The surface this binder covers is a largely hydrophobic stretch of strands, helices and loops on a DUF523 domain-containing protein from Methanocella sp. CWC-04.

Target: MSSRLFSYLLENGVGIIQLPCPETTANGLIRWPMGRQQYDNTFYRKHCKEIMQPEIDLVEEFVSRHYQPVCFLAVEGSPNCGLSWGSHRTDRRGFEIIEVRELESACEVRSSGINVEILAEELRKRGIYIPFMEVPIKAPKDSDREASFFRELRHLLGDHRGDTVPLASGAAETS

Starting 73-residue minibinder: MRKLFIRSDGGKIGDLPNVLGRMILIMENGKWRLYLELYIYDKKTKEIKKENYDILAKKVKDVFSEILGRLLN

A model of the two together, with the target as the first chain:
Amino acid sequence: MSSRLFSYLLENGVGIIQLPCPETTANGLIRWPMGRQQYDNTFYRKHCKEIMQPEIDLVEEFVSRHYQPVCFLAVEGSPNCGLSWGSHRTDRRGFEIIEVRELESACEVRSSGINVEILAEELRKRGIYIPFMEVPIKAPKDSDREASFFRELRHLLGDHRGDTVPLASGAAETS
Amino acid sequence: MRKLFIRSDGGKIGDLPNVLGRMILIMENGKWRLYLELYIYDKKTKEIKKENYDILAKKVKDVFSEILGRLLN
Repeated sequence: MSSRLFSYLLENGVGIIQLPCPETTANGLIRWPMGRQQYDNTFYRKHCKEIMQPEIDLVEEFVSRHYQPVCFLAVEGSPNCGLSWGSHRTDRRGFEIIEVRELESACEVRSSGINVEILAEELRKRGIYIPFMEVPIKAPKDSDREASFFRELRHLLGDHRGDTVPLASGAAETS
Repeated sequence: MRKLFIRSDGGKIGDLPNVLGRMILIMENGKWRLYLELYIYDKKTKEIKKENYDILAKKVKDVFSEILGRLLN
């Protein structure tokens, strides 16, 4: 998935801005995996807000130089950078942990990642409207999920070479 | 018009606690320019080093081949 996505973007001359990692900048390089509920606090949300400001400034500068920000690419399953779902660690409650492996089992929750929520709000406050897409990093090669993602990506880039479904009146309603 | 994708990726690099800090990869005047910021843990000194790269090449693969060679050596 990542290799195919990267190749596709570069072959189409699309630039890429990689944002800094909110987890690393808060917890350092040597950190345990954490779920969304462990990040969902006032201090961490403030951290995300602060680290995104220079990045949004950079986006504005690129726009002033006639670049078009096409899409923000979220990461499936990330507690910070996911769009539709993320992992939770529902049972970490301090000294009541009996078996670590059971308590470290992530469970899937439909929610945006903390940093995605913050970034979207900060962009909106500045009047910046960029579509968000979720990269299905867990999708099998040649799956329907992979095909659907690239179909939407091609549509956002104005590339209709792979479309097999006519666009009669609008892009959002296809059947 | 020059198009940009904005990406969030907080993952680790390999088995070391190396982290991609920032990346700006754009096409300018027929060449690819890569600005890359990495945070690298040096096991010998037990310190985190910030490394910056600014590389220009006609082919994007040449940009990444140069970075990969430096990181793996």

No design here has been made or tested; all structures and outcomes are computed. Mutations are always in the binder, and each design is compared with the baseline, the best design so far.

Problem: Does Met23 to Glu gain or lose predicted affinity?

Solution: It loses affinity. Met23, in the second strand, lies against target Ile16 and Gln18 and pairs with the Gln18 backbone. The variant cannot be placed reliably, but a charge may suit this partly greasy spot poorly.

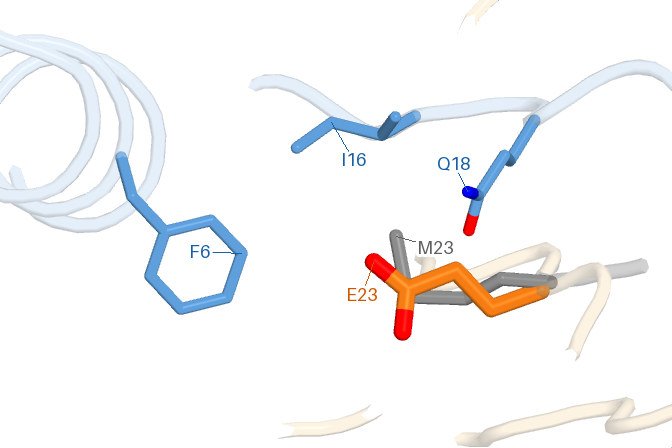
Met23 to Glu near target Phe6, Ile16 and Gln18, with the old side chain gray, the new one orange and target residues blue. Dashes in these pictures mark polar contacts in a single prediction; the text goes by what most predictions agree on, which may be fewer bonds.

Problem: Does Leu4 to Val make a better or worse binder?

Solution: Neither; predicted binding is comparable, and the baseline stays. Leu4, in the first strand, contacts target Gly15, Phe62 and Tyr67 and pairs with the Gln68 and Val70 backbones. Valine only grazes the target, so the contacts do not explain the tolerance.

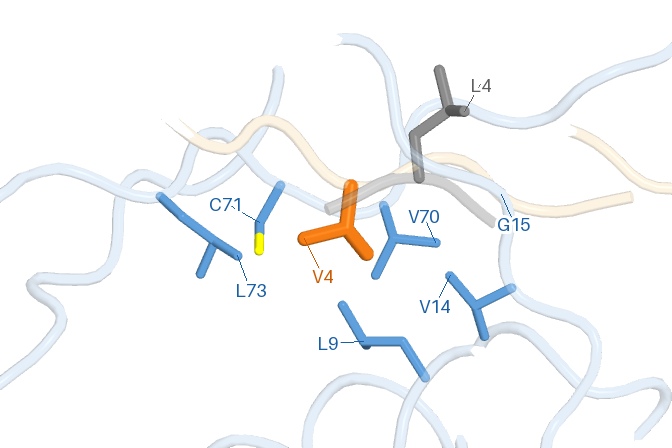
Leu4 to Val near target Val14, Gly15 and Val70, with the old binder overlaid on the new pose.

Problem: What does Val19 to Ile do to predicted affinity?

Solution: It raises it greatly, and this design becomes the baseline. Val19, in a loop, has no lasting target contact, whereas isoleucine reaches target Leu29. The extra carbon probably extends the hydrophobic interface. Binder Arg22 also gains contact with target Pro20.

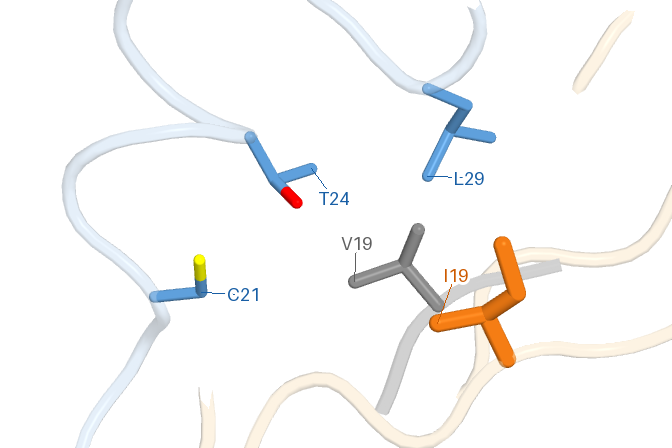
Val19 to Ile near target Cys21, Thr24 and Leu29.

Problem: Does Leu4 to Met do anything to binding?

Solution: Yes, it is predicted to weaken it sharply. Methionine keeps leucine's contacts and adds target Ile17 and Pro69, so more contact need not mean a better fit. Its longer, more flexible chain may sit less comfortably here.

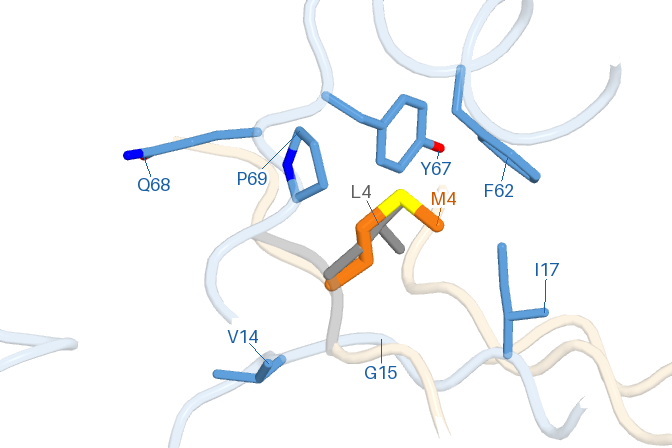
Leu4 to Met near target Ile17, Phe62, Tyr67 and Pro69.

Problem: Is Phe64 to Thr harmful or helpful to the modelled complex?

Solution: Harmful. From the binder's helix, Phe64 rests against target Phe6 and Ser7. Small, polar threonine just brushes Phe6, probably giving up useful aromatic packing.

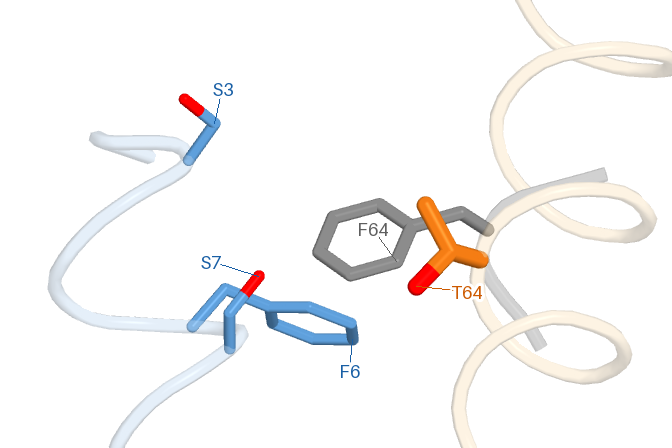
Phe64 to Thr near target Phe6 and Ser7.

Problem: Is Trp32 to Val expected to gain or lose affinity?

Solution: It loses a great deal. Trp32, in the third strand, covers target Leu10, Gly13 and Val14. The variant has no dependable pose; valine is presumably too small to replace the broad ring.

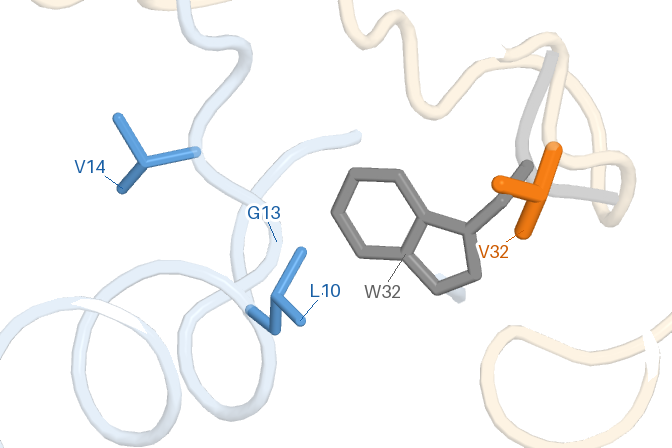
Trp32 to Val near target Leu10, Gly13 and Val14.

Problem: Is the binder better or worse with Ile48 to Leu?

Solution: Much worse, by prediction. Ile48, in the fourth strand, meets target Leu29, and the variant's placement is uncertain. The two side chains are isomers, which points to shape as the likely issue.

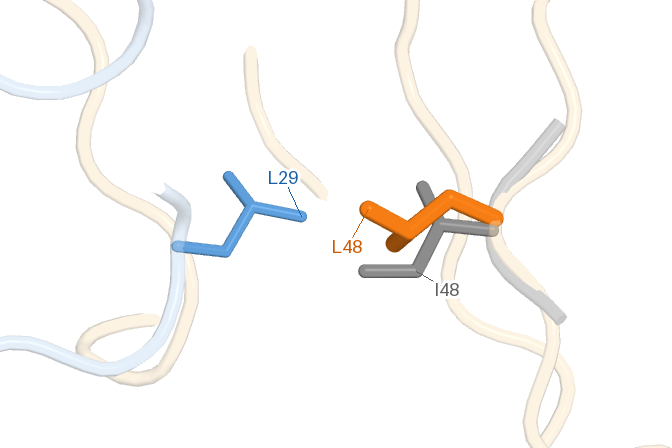
Ile48 to Leu near target Leu29, with the variant overlaid on the earlier pose.

Problem: How does Ile48 to Val affect computed affinity?

Solution: It reduces it steeply, again without a trustworthy pose. Valine keeps isoleucine's strand-friendly branching but is a carbon shorter. Both reach and shape may therefore matter, for touching target Leu29 or for supporting the binder's fold.

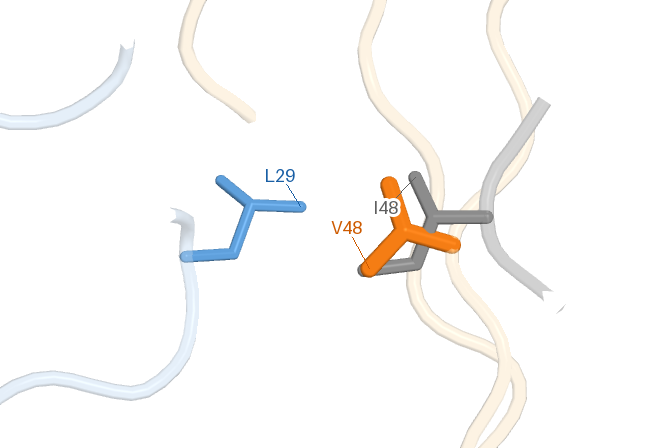
Ile48 to Val near target Leu29.

Problem: Does Arg7 to Trp change predicted binding?

Solution: Yes, it strengthens it, giving a new baseline. Arg7, in the first strand, contacts target Ile16 and hydrogen-bonds to Gln18. Tryptophan gives up Gln18, keeps Ile16 and the backbone pairing with Ile17 and Leu19, and reaches target Leu5 and Leu73. These hydrophobic neighbors plausibly prefer a ring to a charge.

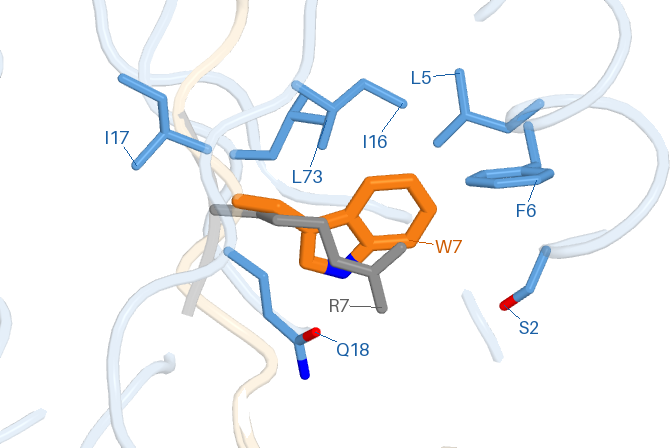
Arg7 to Trp near target Leu5, Ile16, Gln18 and Leu73.

Problem: Does Leu4 to Tyr help or harm the complex?

Solution: It is predicted to harm it severely. The pose shifts, and tyrosine leaves target Phe62 and Tyr67 for Val14 and Leu157, while backbone pairing moves from Gln68 and Val70 to Gly15. Together with valine and methionine, this suggests little room for anything longer than leucine.

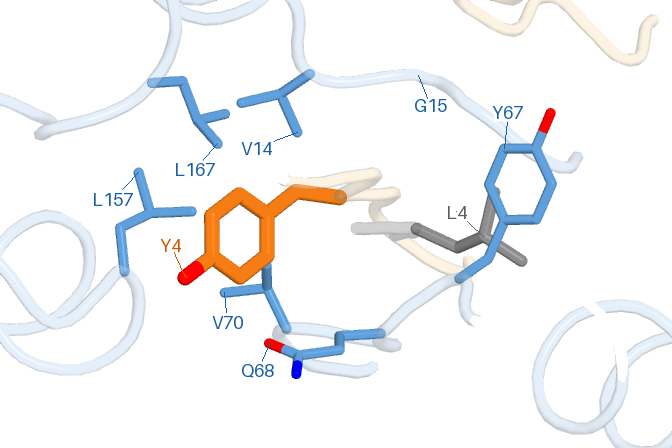
Leu4 to Tyr near target Val14, Gly15, Val70 and Leu157.

Problem: Do Leu20 to Pro and Leu72 to Lys together gain or lose affinity?

Solution: They gain predicted affinity, and both enter the baseline. In its loop, Leu20 only skims target Gln18, whereas proline meets target Leu29 and may stiffen the turn. Helix position 72 has no persistent target contact before or after. Binder Trp7 also gains a hydrogen bond to target Gln18. Neither mutation is tested alone, so the credit cannot be assigned.

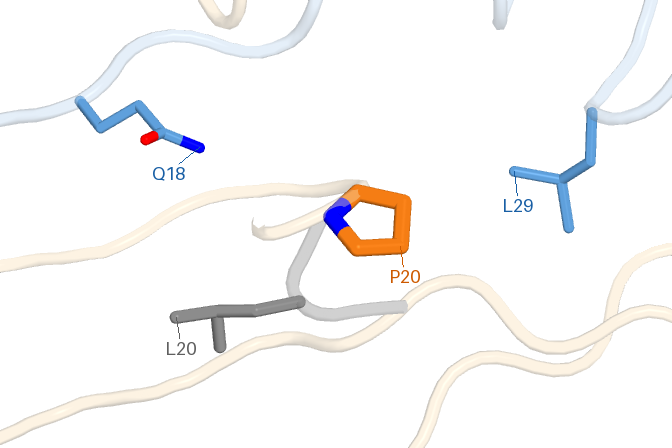
Leu20 to Pro near target Gln18 and Leu29.

Problem: Does Asp15 to His yield a better or worse binder?

Solution: A far worse one in the model. Asp15, in a loop, hydrogen-bonds to target Ser7 and the backbone of Ser3, Leu5, Phe6 and Ser7. Histidine retains only contact with Phe6. Aspartate probably caps the start of this target helix, where exposed backbone NH groups welcome a negative charge.

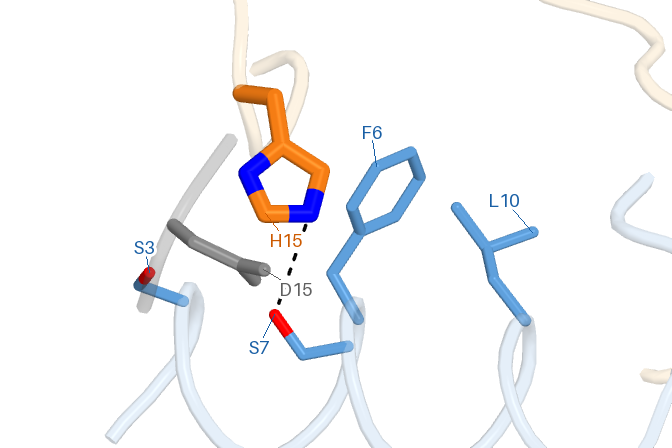
Asp15 to His near target Ser3, Phe6 and Ser7, with the old binder overlaid on the new pose.

Problem: What happens to predicted affinity with Phe5 to Tyr?

Solution: It falls sharply. Phe5, in the first strand, nestles among target Leu9, Val14, Val70, Cys71, Leu73, Leu153 and Leu157. Tyrosine makes only faint contacts and loses the backbone pairing with target Gly15 and Ile17. This oily pocket seems unable to accommodate a hydroxyl.

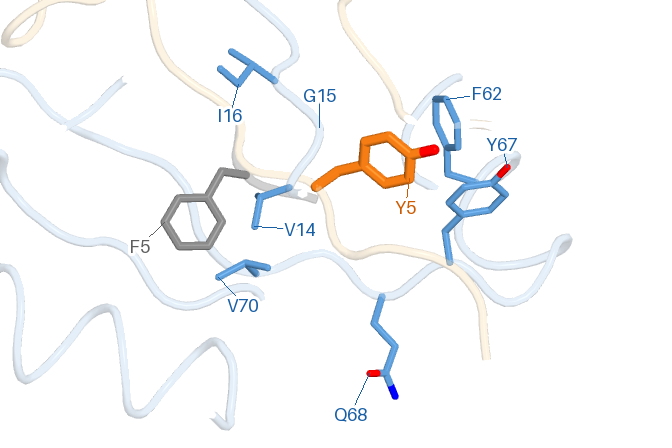
Phe5 to Tyr near target Val14, Gly15, Ile16 and Val70.

Problem: Do Arg2 to Met and Tyr39 to Asp together affect binding?

Solution: Yes, they are predicted to weaken it. In the opening loop, methionine keeps target Tyr67 and Gln68 and adds Val14 and Gly15, but loses arginine's hydrogen bond to the Arg65 backbone. In the third strand, Tyr39 covers target Pro20, Thr24 and Leu29, all of which aspartate abandons. Either loss could be responsible.

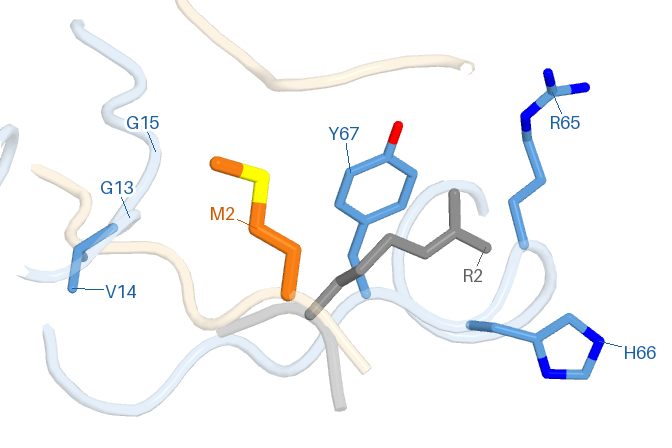
Arg2 to Met near target Val14, Gly15, Arg65 and Tyr67.

Problem: Is Phe5 to Lys helpful or harmful to predicted binding?

Solution: Very harmful. Of phenylalanine's contacts, lysine keeps only target Cys71 and the backbone bond to Gly15. As with tyrosine, a polar tip appears unwelcome in the pocket.

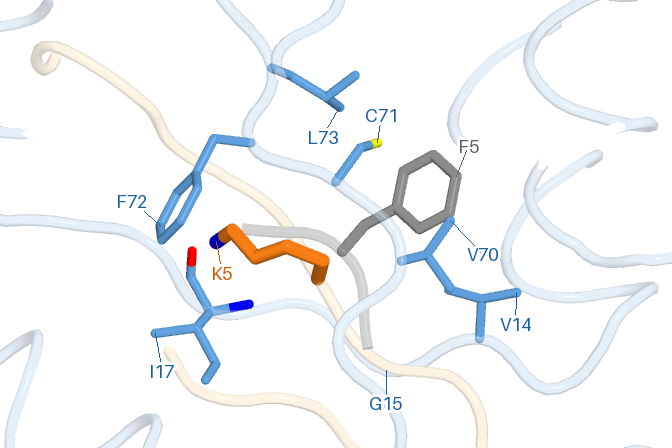
Phe5 to Lys near target Gly15, Val70, Cys71 and Leu73.

Problem: Does the Leu25 to Trp variant gain or lose affinity?

Solution: It loses heavily in the prediction. Both side chains, in the second strand, touch target Phe6 and Leu10, and backbone pairing with Ile16 survives, so local contacts do not explain the drop. The bulk may disturb other parts of the interface: binder Trp7 and Ser8 lose hydrogen bonds to target Gln18 and Asn115, respectively.

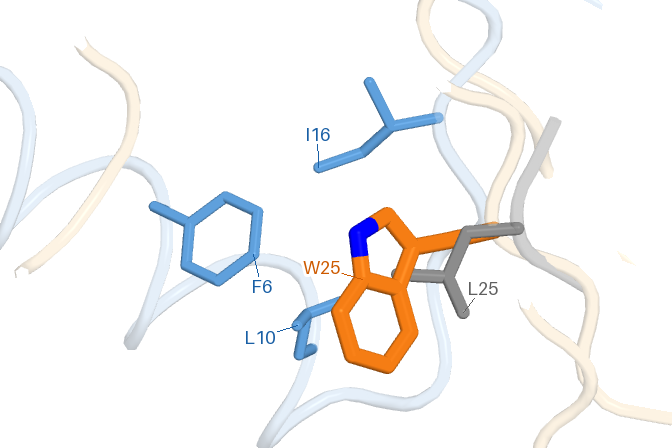
Leu25 to Trp near target Phe6, Leu10 and Ile16.

Problem: Do Met23 to Arg and Leu25 to Ile make the binder better or worse?

Solution: Far worse, as computed. Arginine adds hydrogen bonding to target Gln18 but loses methionine's contact with Phe6, while isoleucine keeps Phe6 and lets go of Leu10. Thinner hydrophobic cover is a plausible cause, though the two mutations cannot be separated.

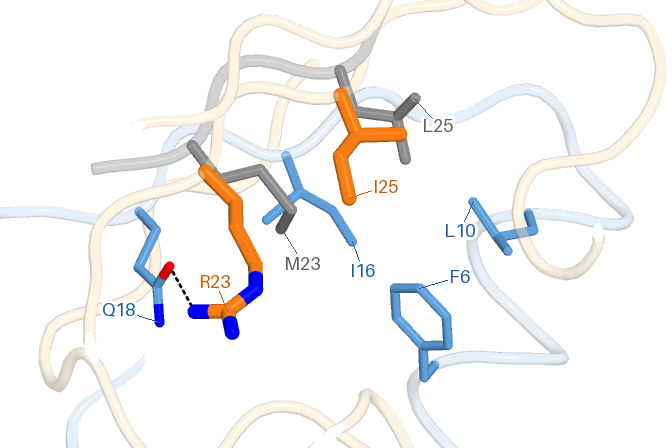
Met23 to Arg and Leu25 to Ile near target Phe6, Leu10, Ile16 and Gln18.

The best design carries Arg7 to Trp, Val19 to Ile, Leu20 to Pro and Leu72 to Lys. It is predicted to bind far better than the start, with a confidently modelled interface.

Final sequence: MRKLFIWSDGGKIGDLPNIPGRMILIMENGKWRLYLELYIYDKKTKEIKKENYDILAKKVKDVFSEILGRLKN

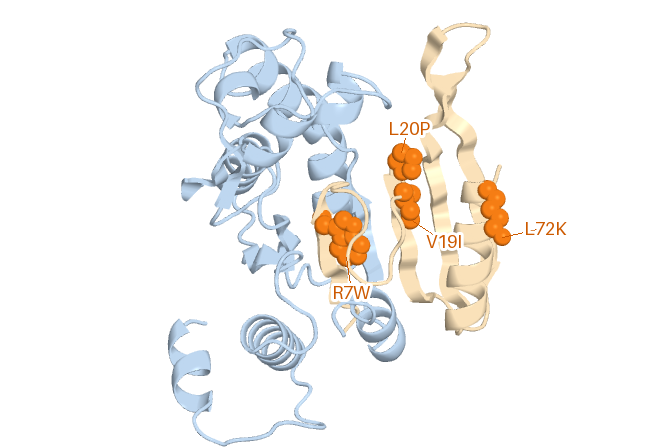
The whole final complex, with the target pale blue, the binder pale orange and side chains that differ from the start as orange spheres.

Against this target, the predictions favor binder strands that pair with the target backbone and carry closely fitted hydrophobic side chains. Binder position 5 wants phenylalanine in the leucine-rich pocket, position 7 prefers tryptophan to arginine, and position 4 accepts leucine or, in the starting design, valine. Binder Met23, Leu25, Trp32 and Phe64 cover the region around target Phe6 and Leu10, while Asp15 appears to cap that helix.

On the side toward target Leu29, the predictions favor isoleucine at binder positions 19 and 48, with Pro20 and Tyr39 supported only by paired mutations. They disfavor polar tips at position 5, charge at 23, larger or longer side chains at 4 and 25, small ones at 32 and 64, histidine at 15, and even conservative swaps at 48.